A binder at this site on the UPF0235 protein HOE62_19090, from an Alphaproteobacteria bacterium, faced a mixed surface. Helices and short loops presented hydrophobic groups among charged and polar ones, and covering a polar group means replacing the water that satisfied it. All structures and outcomes here were computed, not measured in a laboratory.

Target: MPTPTDTPFDLGPKGLSLQIKLTPNSRANRIDGIEVSEDGPVLKIRVTAVPEKGKANKALIKLLTKETGVAGSRFEVVSGTTSRKKRLNIADDDNALLSQLVEWSKTLSAKN

Starting nanobody: EVQLVESGGGLVQAGGSLRLSCVASGITVDKYSMAWYRQPPGNERDWVATIMRRPTVYADSVKGRFTVSRDNAKNTLYLQMNSLEPEDTATYYCWDSNTGIWGQGTLVTVSS

Backbone model:
């Protein structure tokens, strides 16, 4: 799905997979938008939290909950725990989140 | 403990309008994302719209015709449906993303 509006969300084993590029130790907590990389689309996020083990990841999940309304307990960092490039699992037993999160991601591209 | 109760369904002619309500108990409607789904007769459940913190997102088939809102004082989620088409005929369900709980549904029948 290589287009400028491609989504960083995909189906995963027990829900959704979300690709993230995280910039810690920033001046703000915000979602910057979608970047298309060699490995596909990623959601660019900055947080003020330092890149110490767990702190930046907790801030990342808190920000995602604030922006999407998806409970923090649904998110799990499954790769890149100490890396800026991360993959998250989003628990979604009912398969009820994909369409809405894809549509949400389109609003990031349109709302500069 | 957690209940979502939809109401407001009924028979309406094409071009008409209905407002559906989803009264919640055991949760608050404004903390996490909540969604409307619909199940046409003999078909799978389809996503309609989700109200997040910001923004509200809609399936392409209902954009411009349907509007989701919340009334925090009444702990109620609404779906305003305008310019109804026969293809909108379905049982409509609300869904809470935090608990994964579905309502029991309210039937909307749009006649031509």
């Amino acid at each position: 799905m290589p287009t400028p509006t491609d989504t960083p969300f995909d189906l995963g084993p027990k829900g959704l997979s979300l690709q993230i590029k995280l910039t810690p130790n920033s001046r703000a907590n915000r979602i910057d938008g979608i970047e298309v990389s060699e490995d596909g689309p990623v959601l660019k996020i900055r947080v003020t939290a330092v890149p110490e083990k767990g702190k930046a990841n907790k801030a990342l999940i808190k920000l995602l909950t604030k922006e999407t309304g998806v409970a923090g307990s649904r998110f799990e960092v499954v790769s890149g725990t100490t890396s800026r490039k991360k993959r998250l699992n989003i628990a979604d037993d009912d398969n009820a989140l994909l369409s809405q999160l894809v549509e949400w991601s389109k609003t990031l591209s349109a709302k500069n | 403990e957690v209940q979502l109760v939809e109401s407001g369904g009924g028979l309406v002619q094409a071009g008409g309008s209905l407002r559906l309500s989803c009264v919640a108990s055991g949760i608050t409607v404004d903390k996490y994302s909540m969604a409307w789904y619909r199940q046409p007769p003999g078909n799978e459940r389809d996503w309609v719209a989700t109200i997040m913190r910001r923004p509200t997102v809609y399936a392409d088939s209902v954009k411009g015709r349907f509007t989701v809102s919340r009334d925090n004082a009444k702990n109620t989620l609404y779906l305003q449906m305008n310019s109804l088409e026969p293809e909108d005929t379905a049982t409509y369900y609300c869904w809470d993303s935090n608990t994964g709980i579905w309502g029991q549904g309210t039937l909307v029948t749009v006649s031509s």

Numbering runs sequentially along each chain, without an antibody scheme. Residues belong to the binder unless marked as the target's. Each variant was made from, and compared with, the best design so far, called the baseline.

## Variant 1: position 32

Aspartate in place of Tyr32 removed a CDR1 ring that lay against target Gly69 and Ala71. Under this variant, the predicted interaction was strongly disfavoured. No reliable pose emerged, perhaps because a short, charged side chain could not cover that nonpolar stretch of loop.

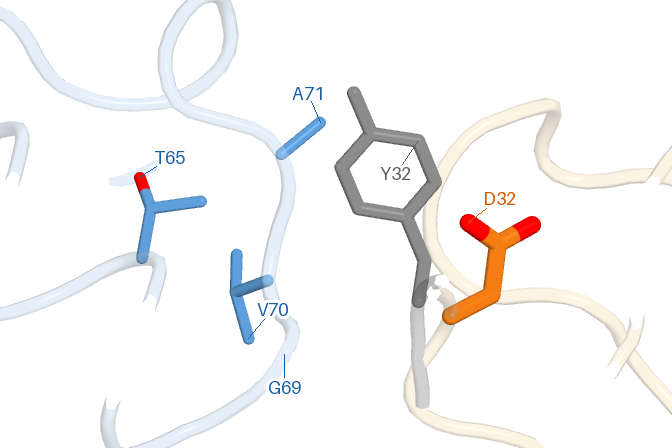
Aspartate (orange) in place of Tyr32 (gray), with target Gly69 and Ala71 (blue). In every panel, a dashed line is a polar contact in that particular model; some don't hold up in repeat predictions, and the text doesn't count them.

## Variant 2: positions 32, 58, 97

Aspartate in place of Tyr32 returned, with leucine in place of Tyr58 (CDR2), which grazed target Glu103, and threonine in place of Ser97 (CDR3), which hydrogen-bonded to target Gly69 and Arg74. The changes badly hurt predicted binding. The pose was uncertain, and Asp32 alone could have explained the loss.

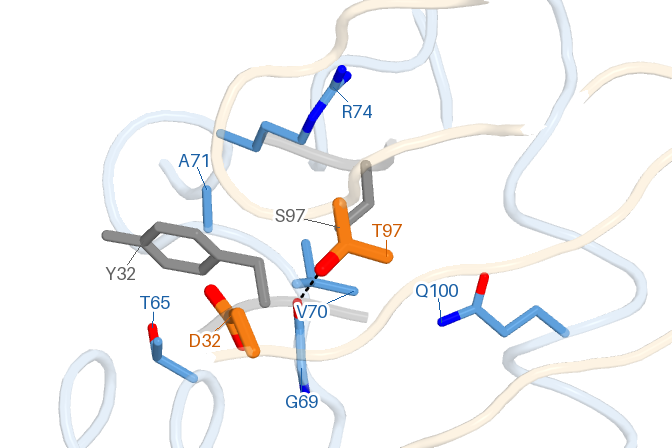
Mutations to Asp32 and Thr97, with target Gly69, Ala71 and Arg74.

## Variant 3: position 100

Next came arginine in place of Gly100, a CDR3 residue just within reach of target Arg74 and Asp94. The prediction was sharply reduced binding. Without a dependable pose, crowding and repulsion from target Arg74 remained only possible reasons.

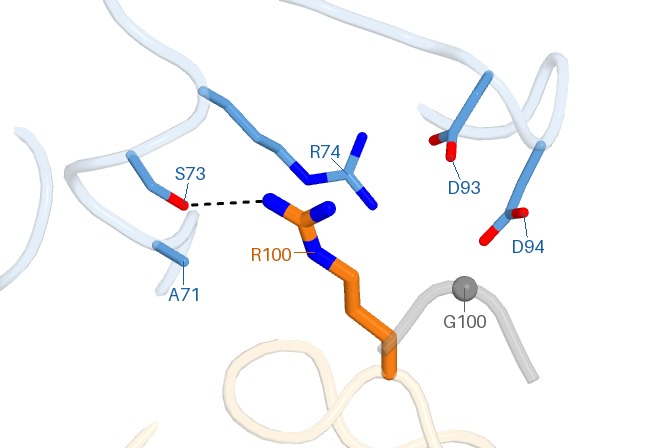
Arginine in place of Gly100, with target Arg74 and Asp94.

## Variant 4: positions 53, 55, 97

In CDR2, isoleucine went in place of Arg53, which touched target Lys66, and glycine in place of Pro55, which touched target Trp104 and Thr107. With glycine also in place of Ser97, the binder ended up with worse predicted binding. Ile53 reached target Lys66 and Gly69, but Gly55 held no lasting contact and Gly97 lost the bond to target Gly69. No single cause was isolated.

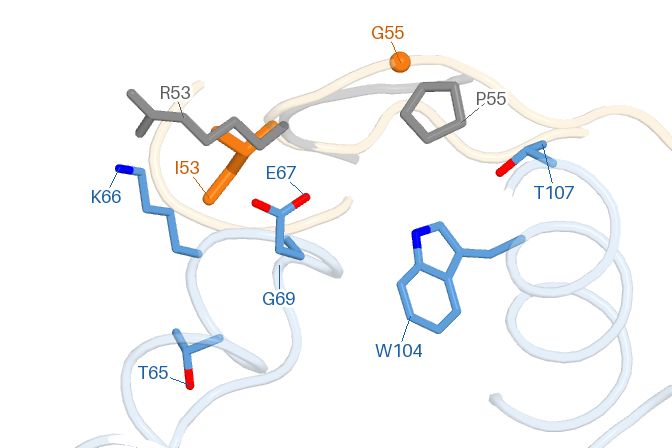
Mutations to Ile53 and Gly55, with target Lys66, Trp104 and Thr107.

## Variant 5: positions 32, 33, 98

Leucine in place of Tyr32 accompanied threonine in place of Ser33, bonded backbone to backbone with target Gly69, and aspartate in place of Asn98 (CDR3), which skimmed target Ala71 and Arg74. Once these were introduced, the modelled interaction weakened greatly. No pose was trustworthy, possibly because CDR1 no longer fitted the target loop.

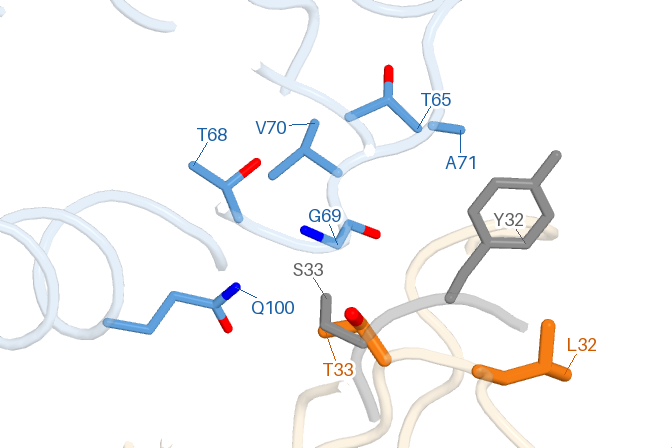
Mutations to Leu32 and Thr33, with target Gly69 and Ala71.

## Variant 6: positions 33, 50, 98

This variant had proline in place of Ser33, methionine in place of Asn98, and serine in place of Thr50 (CDR2), which hydrogen-bonded to target Gln100. Following these mutations, the predicted complex was far less stable and lacked a clear pose. Proline has no backbone NH, which may have disturbed pairing with target Gly69.

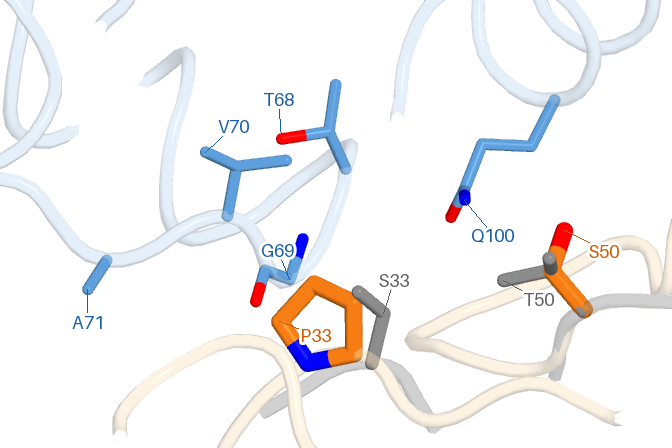
Mutations to Pro33 and Ser50, overlaid on the earlier pose, with target Gly69 and Gln100.

## Variant 7: positions 53, 97, 100

Proline went in place of Arg53, beside target Lys66, with glycine in place of Ser97 and alanine in place of Gly100, both near target Arg74. Under this variant, the predicted interaction was favoured, and all three mutations entered the baseline. Pro53 met target Thr68 and Trp104, and Tyr32 gained target Thr65. Gly97 kept the backbone bond to target Arg74, while Ala100 stayed peripheral. Proline's rigid ring may have seated CDR2 better.

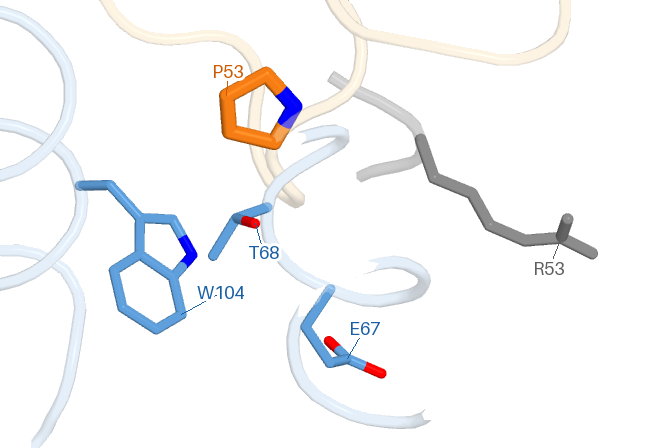
Proline in place of Arg53, overlaid in the new pose, with target Thr68 and Trp104.

## Variant 8: positions 53, 58, 98

Arginine returned in place of Pro53, which touched target Thr68 and Trp104, alongside phenylalanine in place of Tyr58 and glycine in place of Asn98. The changes hurt predicted binding. Arg53 went back to target Lys66, while Tyr32 lost target Thr65 and Pro55 lost target Thr107. Positions 58 and 98 remained marginal, suggesting that the proline mattered.

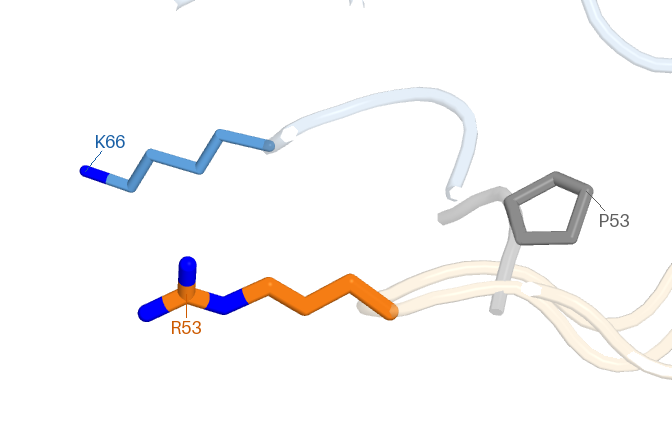
Arginine in place of Pro53, overlaid in the new pose, with target Lys66.

## Variant 9: position 55

Valine in place of Pro55 altered a residue resting on target Thr107. The prediction was enhanced binding, and Val55 joined the baseline. It only brushed target Trp104 and Thr107, so the contacts did not explain the gain.

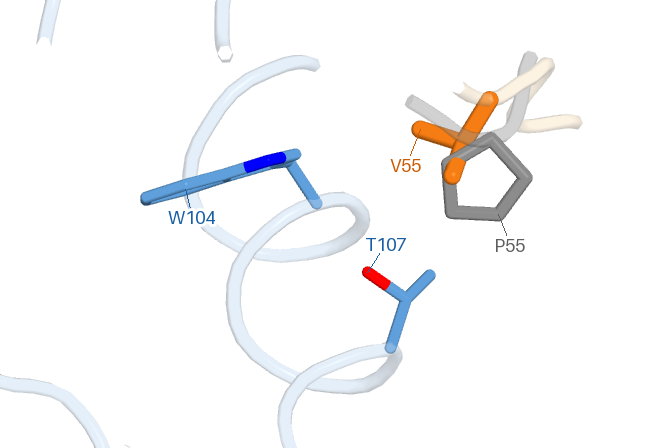
Valine in place of Pro55, with target Trp104 and Thr107.

## Variant 10: positions 31, 33, 54

Phenylalanine in place of Lys31, which grazed target Gly69, came with alanine in place of Ser33 and serine in place of Arg54. That arginine formed a salt bridge with target Glu67 but sat near the positive target Lys66. The binder ended up with about the same predicted affinity, so the baseline stood. Phe31 touched target Thr65, Ala33 kept the backbone pairing, and Ser54 bonded to the backbone of target Glu67. Gains and losses may have cancelled.

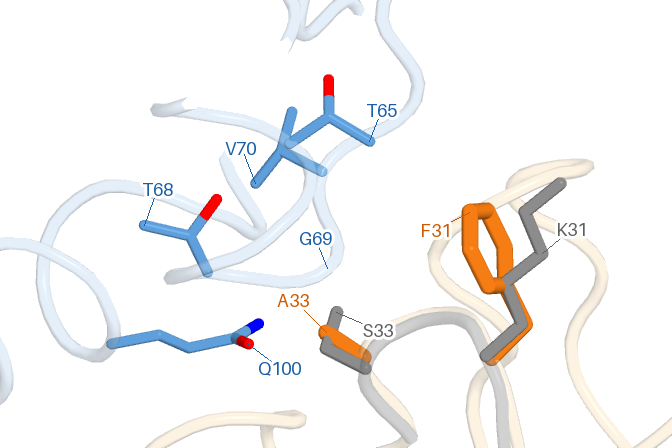
Mutations to Phe31 and Ala33, with target Thr65 and Gly69.

## Variant 11: positions 32, 53, 98

Aspartate in place of Tyr32 and valine in place of Pro53 changed two residues then touching target Gly69, and glutamine went in place of Asn98. Once these were introduced, the computed interaction weakened severely. Gln98 reached target Ala71, but Asp32 disengaged and Ser33 lost its bonds to target Gly69. The tyrosine had probably supported that neighbouring pairing.

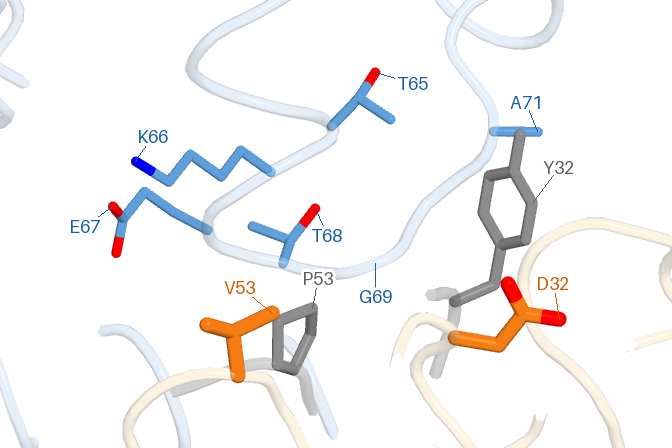
Mutations to Asp32 and Val53, with target Lys66, Gly69 and Ala71.

## Variant 12: positions 30, 33, 54

Alanine in place of Ser33 and serine in place of Arg54, facing target Gly69 and Glu67, returned with glutamate in place of Asp30, a CDR1 residue without lasting contacts. Following these mutations, the predicted complex was more stable, and this variant became the baseline. Ala33 and Ser54 bonded as in variant 10, Pro53 gained target Thr68, and Gly97 paired backbones with target Ala71. Backbone bonding plausibly helped, but Glu30 found no steady partner, leaving its role unexplained.

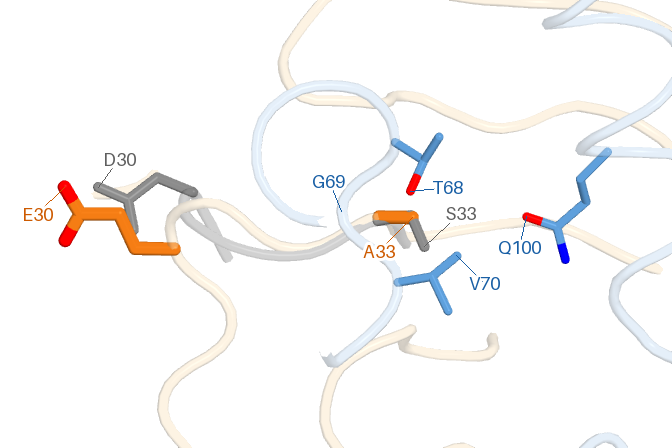
Mutations to Glu30 and Ala33, with target Thr68 and Gly69.

## Variant 13: positions 33, 52, 95

Tyrosine in place of Ala33 joined asparagine in place of Met52 (CDR2) and serine in place of Trp95 (CDR3). Met52 had covered target Thr68, Gln100 and Trp104, and Trp95 had covered target Ala96, Leu97 and Gln100. The changes greatly hurt predicted binding. No credible pose remained, perhaps reflecting crowding at position 33 or lost hydrophobic packing.

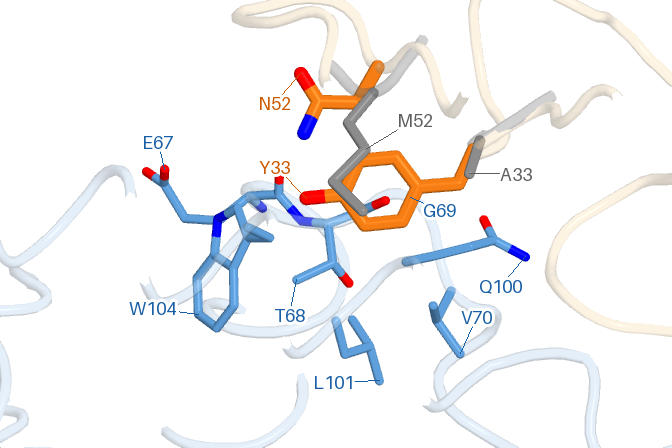
Mutations to Tyr33 and Asn52, overlaid on the earlier pose, with target Gly69, Gln100 and Trp104.

## Variant 14: position 53

Valine in place of Pro53 removed a ring nestled against target Lys66, Thr68 and Gly69. The prediction was reduced binding. Val53 made only glancing contacts, and Ser54 lost its hold on target Glu67. Since both side chains are small and nonpolar, proline's backbone constraint was probably what counted.

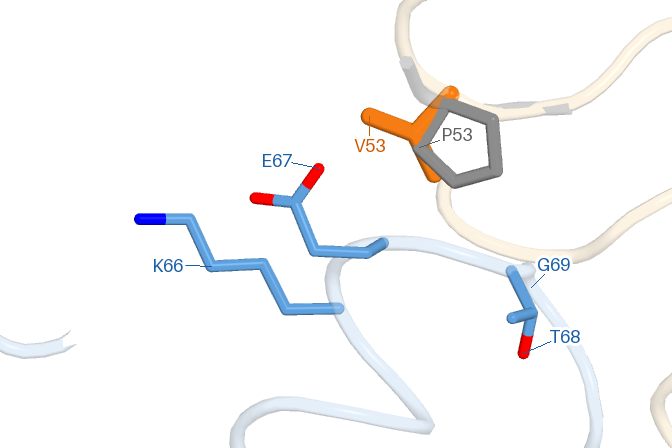
Valine in place of Pro53, with target Lys66 through Gly69.

## Variant 15: positions 33, 50, 97

Threonine in place of Ala33, isoleucine in place of Thr50 and valine in place of Gly97 altered hydrogen-bond partners of target Gly69, Gln100 and Ala71, respectively. The binder ended up with far worse predicted binding and no settled pose. Branched side chains may have obstructed backbone pairing, and isoleucine lacked threonine's hydroxyl.

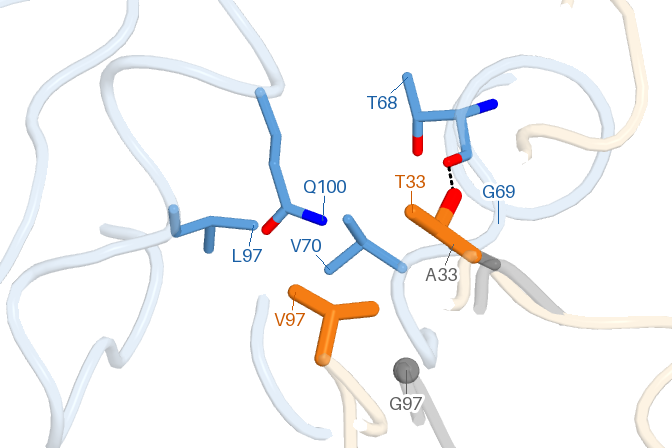
Mutations to Thr33 and Val97, with target Gly69, Val70 and Leu97.

## Variant 16: positions 53, 54, 100

Arginine went in place of both Pro53 and Ser54, which together lined target Lys66 through Gly69, and glutamate in place of Ala100, near target Arg74 and Asp94. Following this combination, predicted binding weakened greatly. The binder adopted a different pose, with Arg53 salt-bridged to target Glu67, Arg54 against target Thr107 and Glu100 bonded to target Gly72. These contacts apparently could not replace the earlier fit.

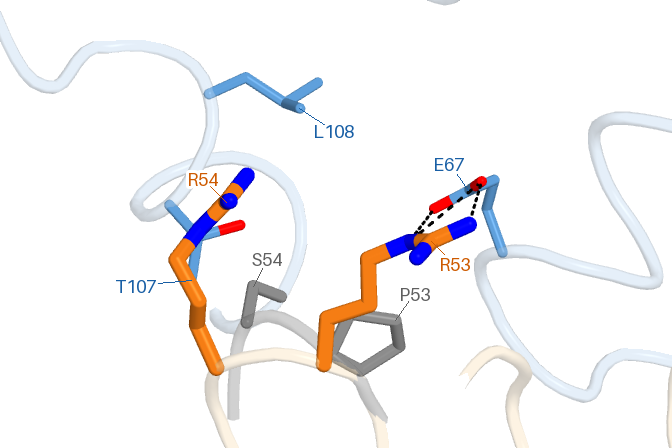
Mutations to Arg53 and Arg54, overlaid in the new pose, with target Glu67 and Thr107.

## Variant 17: positions 32, 57, 98

Methionine in place of Tyr32 and threonine in place of Asn98, both by target Ala71, accompanied isoleucine in place of Val57 (CDR2), which touched target Glu103. Once these were introduced, the modelled interaction weakened. Ile57 added target Gln100 and Trp104, but Met32 scarcely reached target Gly69, and Gly97 traded its bond to target Ala71 for one to target Arg74. Losing the aromatic ring was a plausible cause.

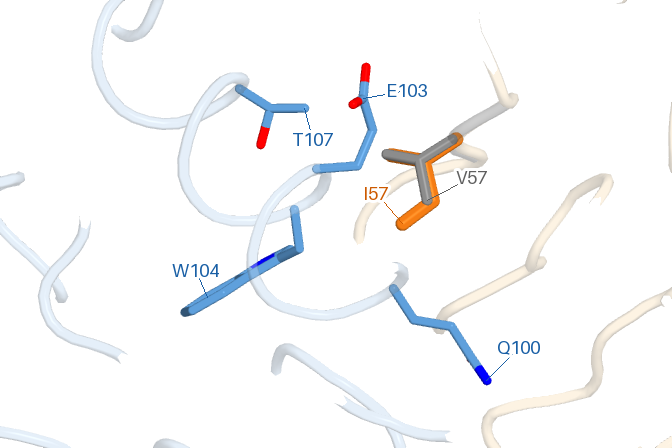
Isoleucine in place of Val57, with target Gln100, Glu103 and Trp104.

## What this target wants

The best design was variant 12, predicted to bind far better than the start, with a confidently modelled interface. It carried Glu30, Ala33, Pro53, Ser54, Val55, Gly97 and Ala100.

Final sequence: EVQLVESGGGLVQAGGSLRLSCVASGITVEKYAMAWYRQPPGNERDWVATIMPSVTVYADSVKGRFTVSRDNAKNTLYLQMNSLEPEDTATYYCWDGNTAIWGQGTLVTVSS

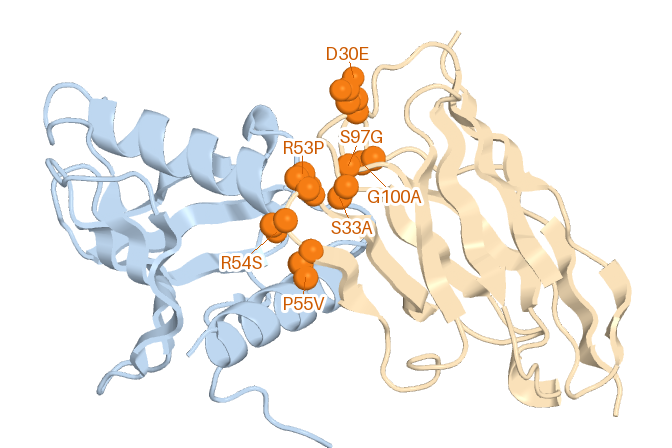
The final complex, with the target pale blue, the binder pale orange and mutated side chains as orange spheres.

The predictions favoured a close fit along the target backbone from Glu67 to Ala71: an aromatic Tyr32 over the loop, small residues at 33, 54 and 97 pairing backbone to backbone, and a rigid Pro53. Single mutations supported Tyr32, Pro53 and Val55, whereas the small residues were tested only in combinations.

Nearby, hydrophobic Trp47, Met52 and Trp95 covered the target helix around Gln100. Tyr37 and Thr50 hydrogen-bonded to that glutamine, Trp102 bonded to target Asp94, and Lys63 formed a salt bridge with target Glu103, though none was tested alone.

The predictions disfavoured aspartate at 32, valine at 53 and arginine at 100, along with combinations that enlarged residues 33 or 97 or stripped hydrophobic bulk from 52 and 95.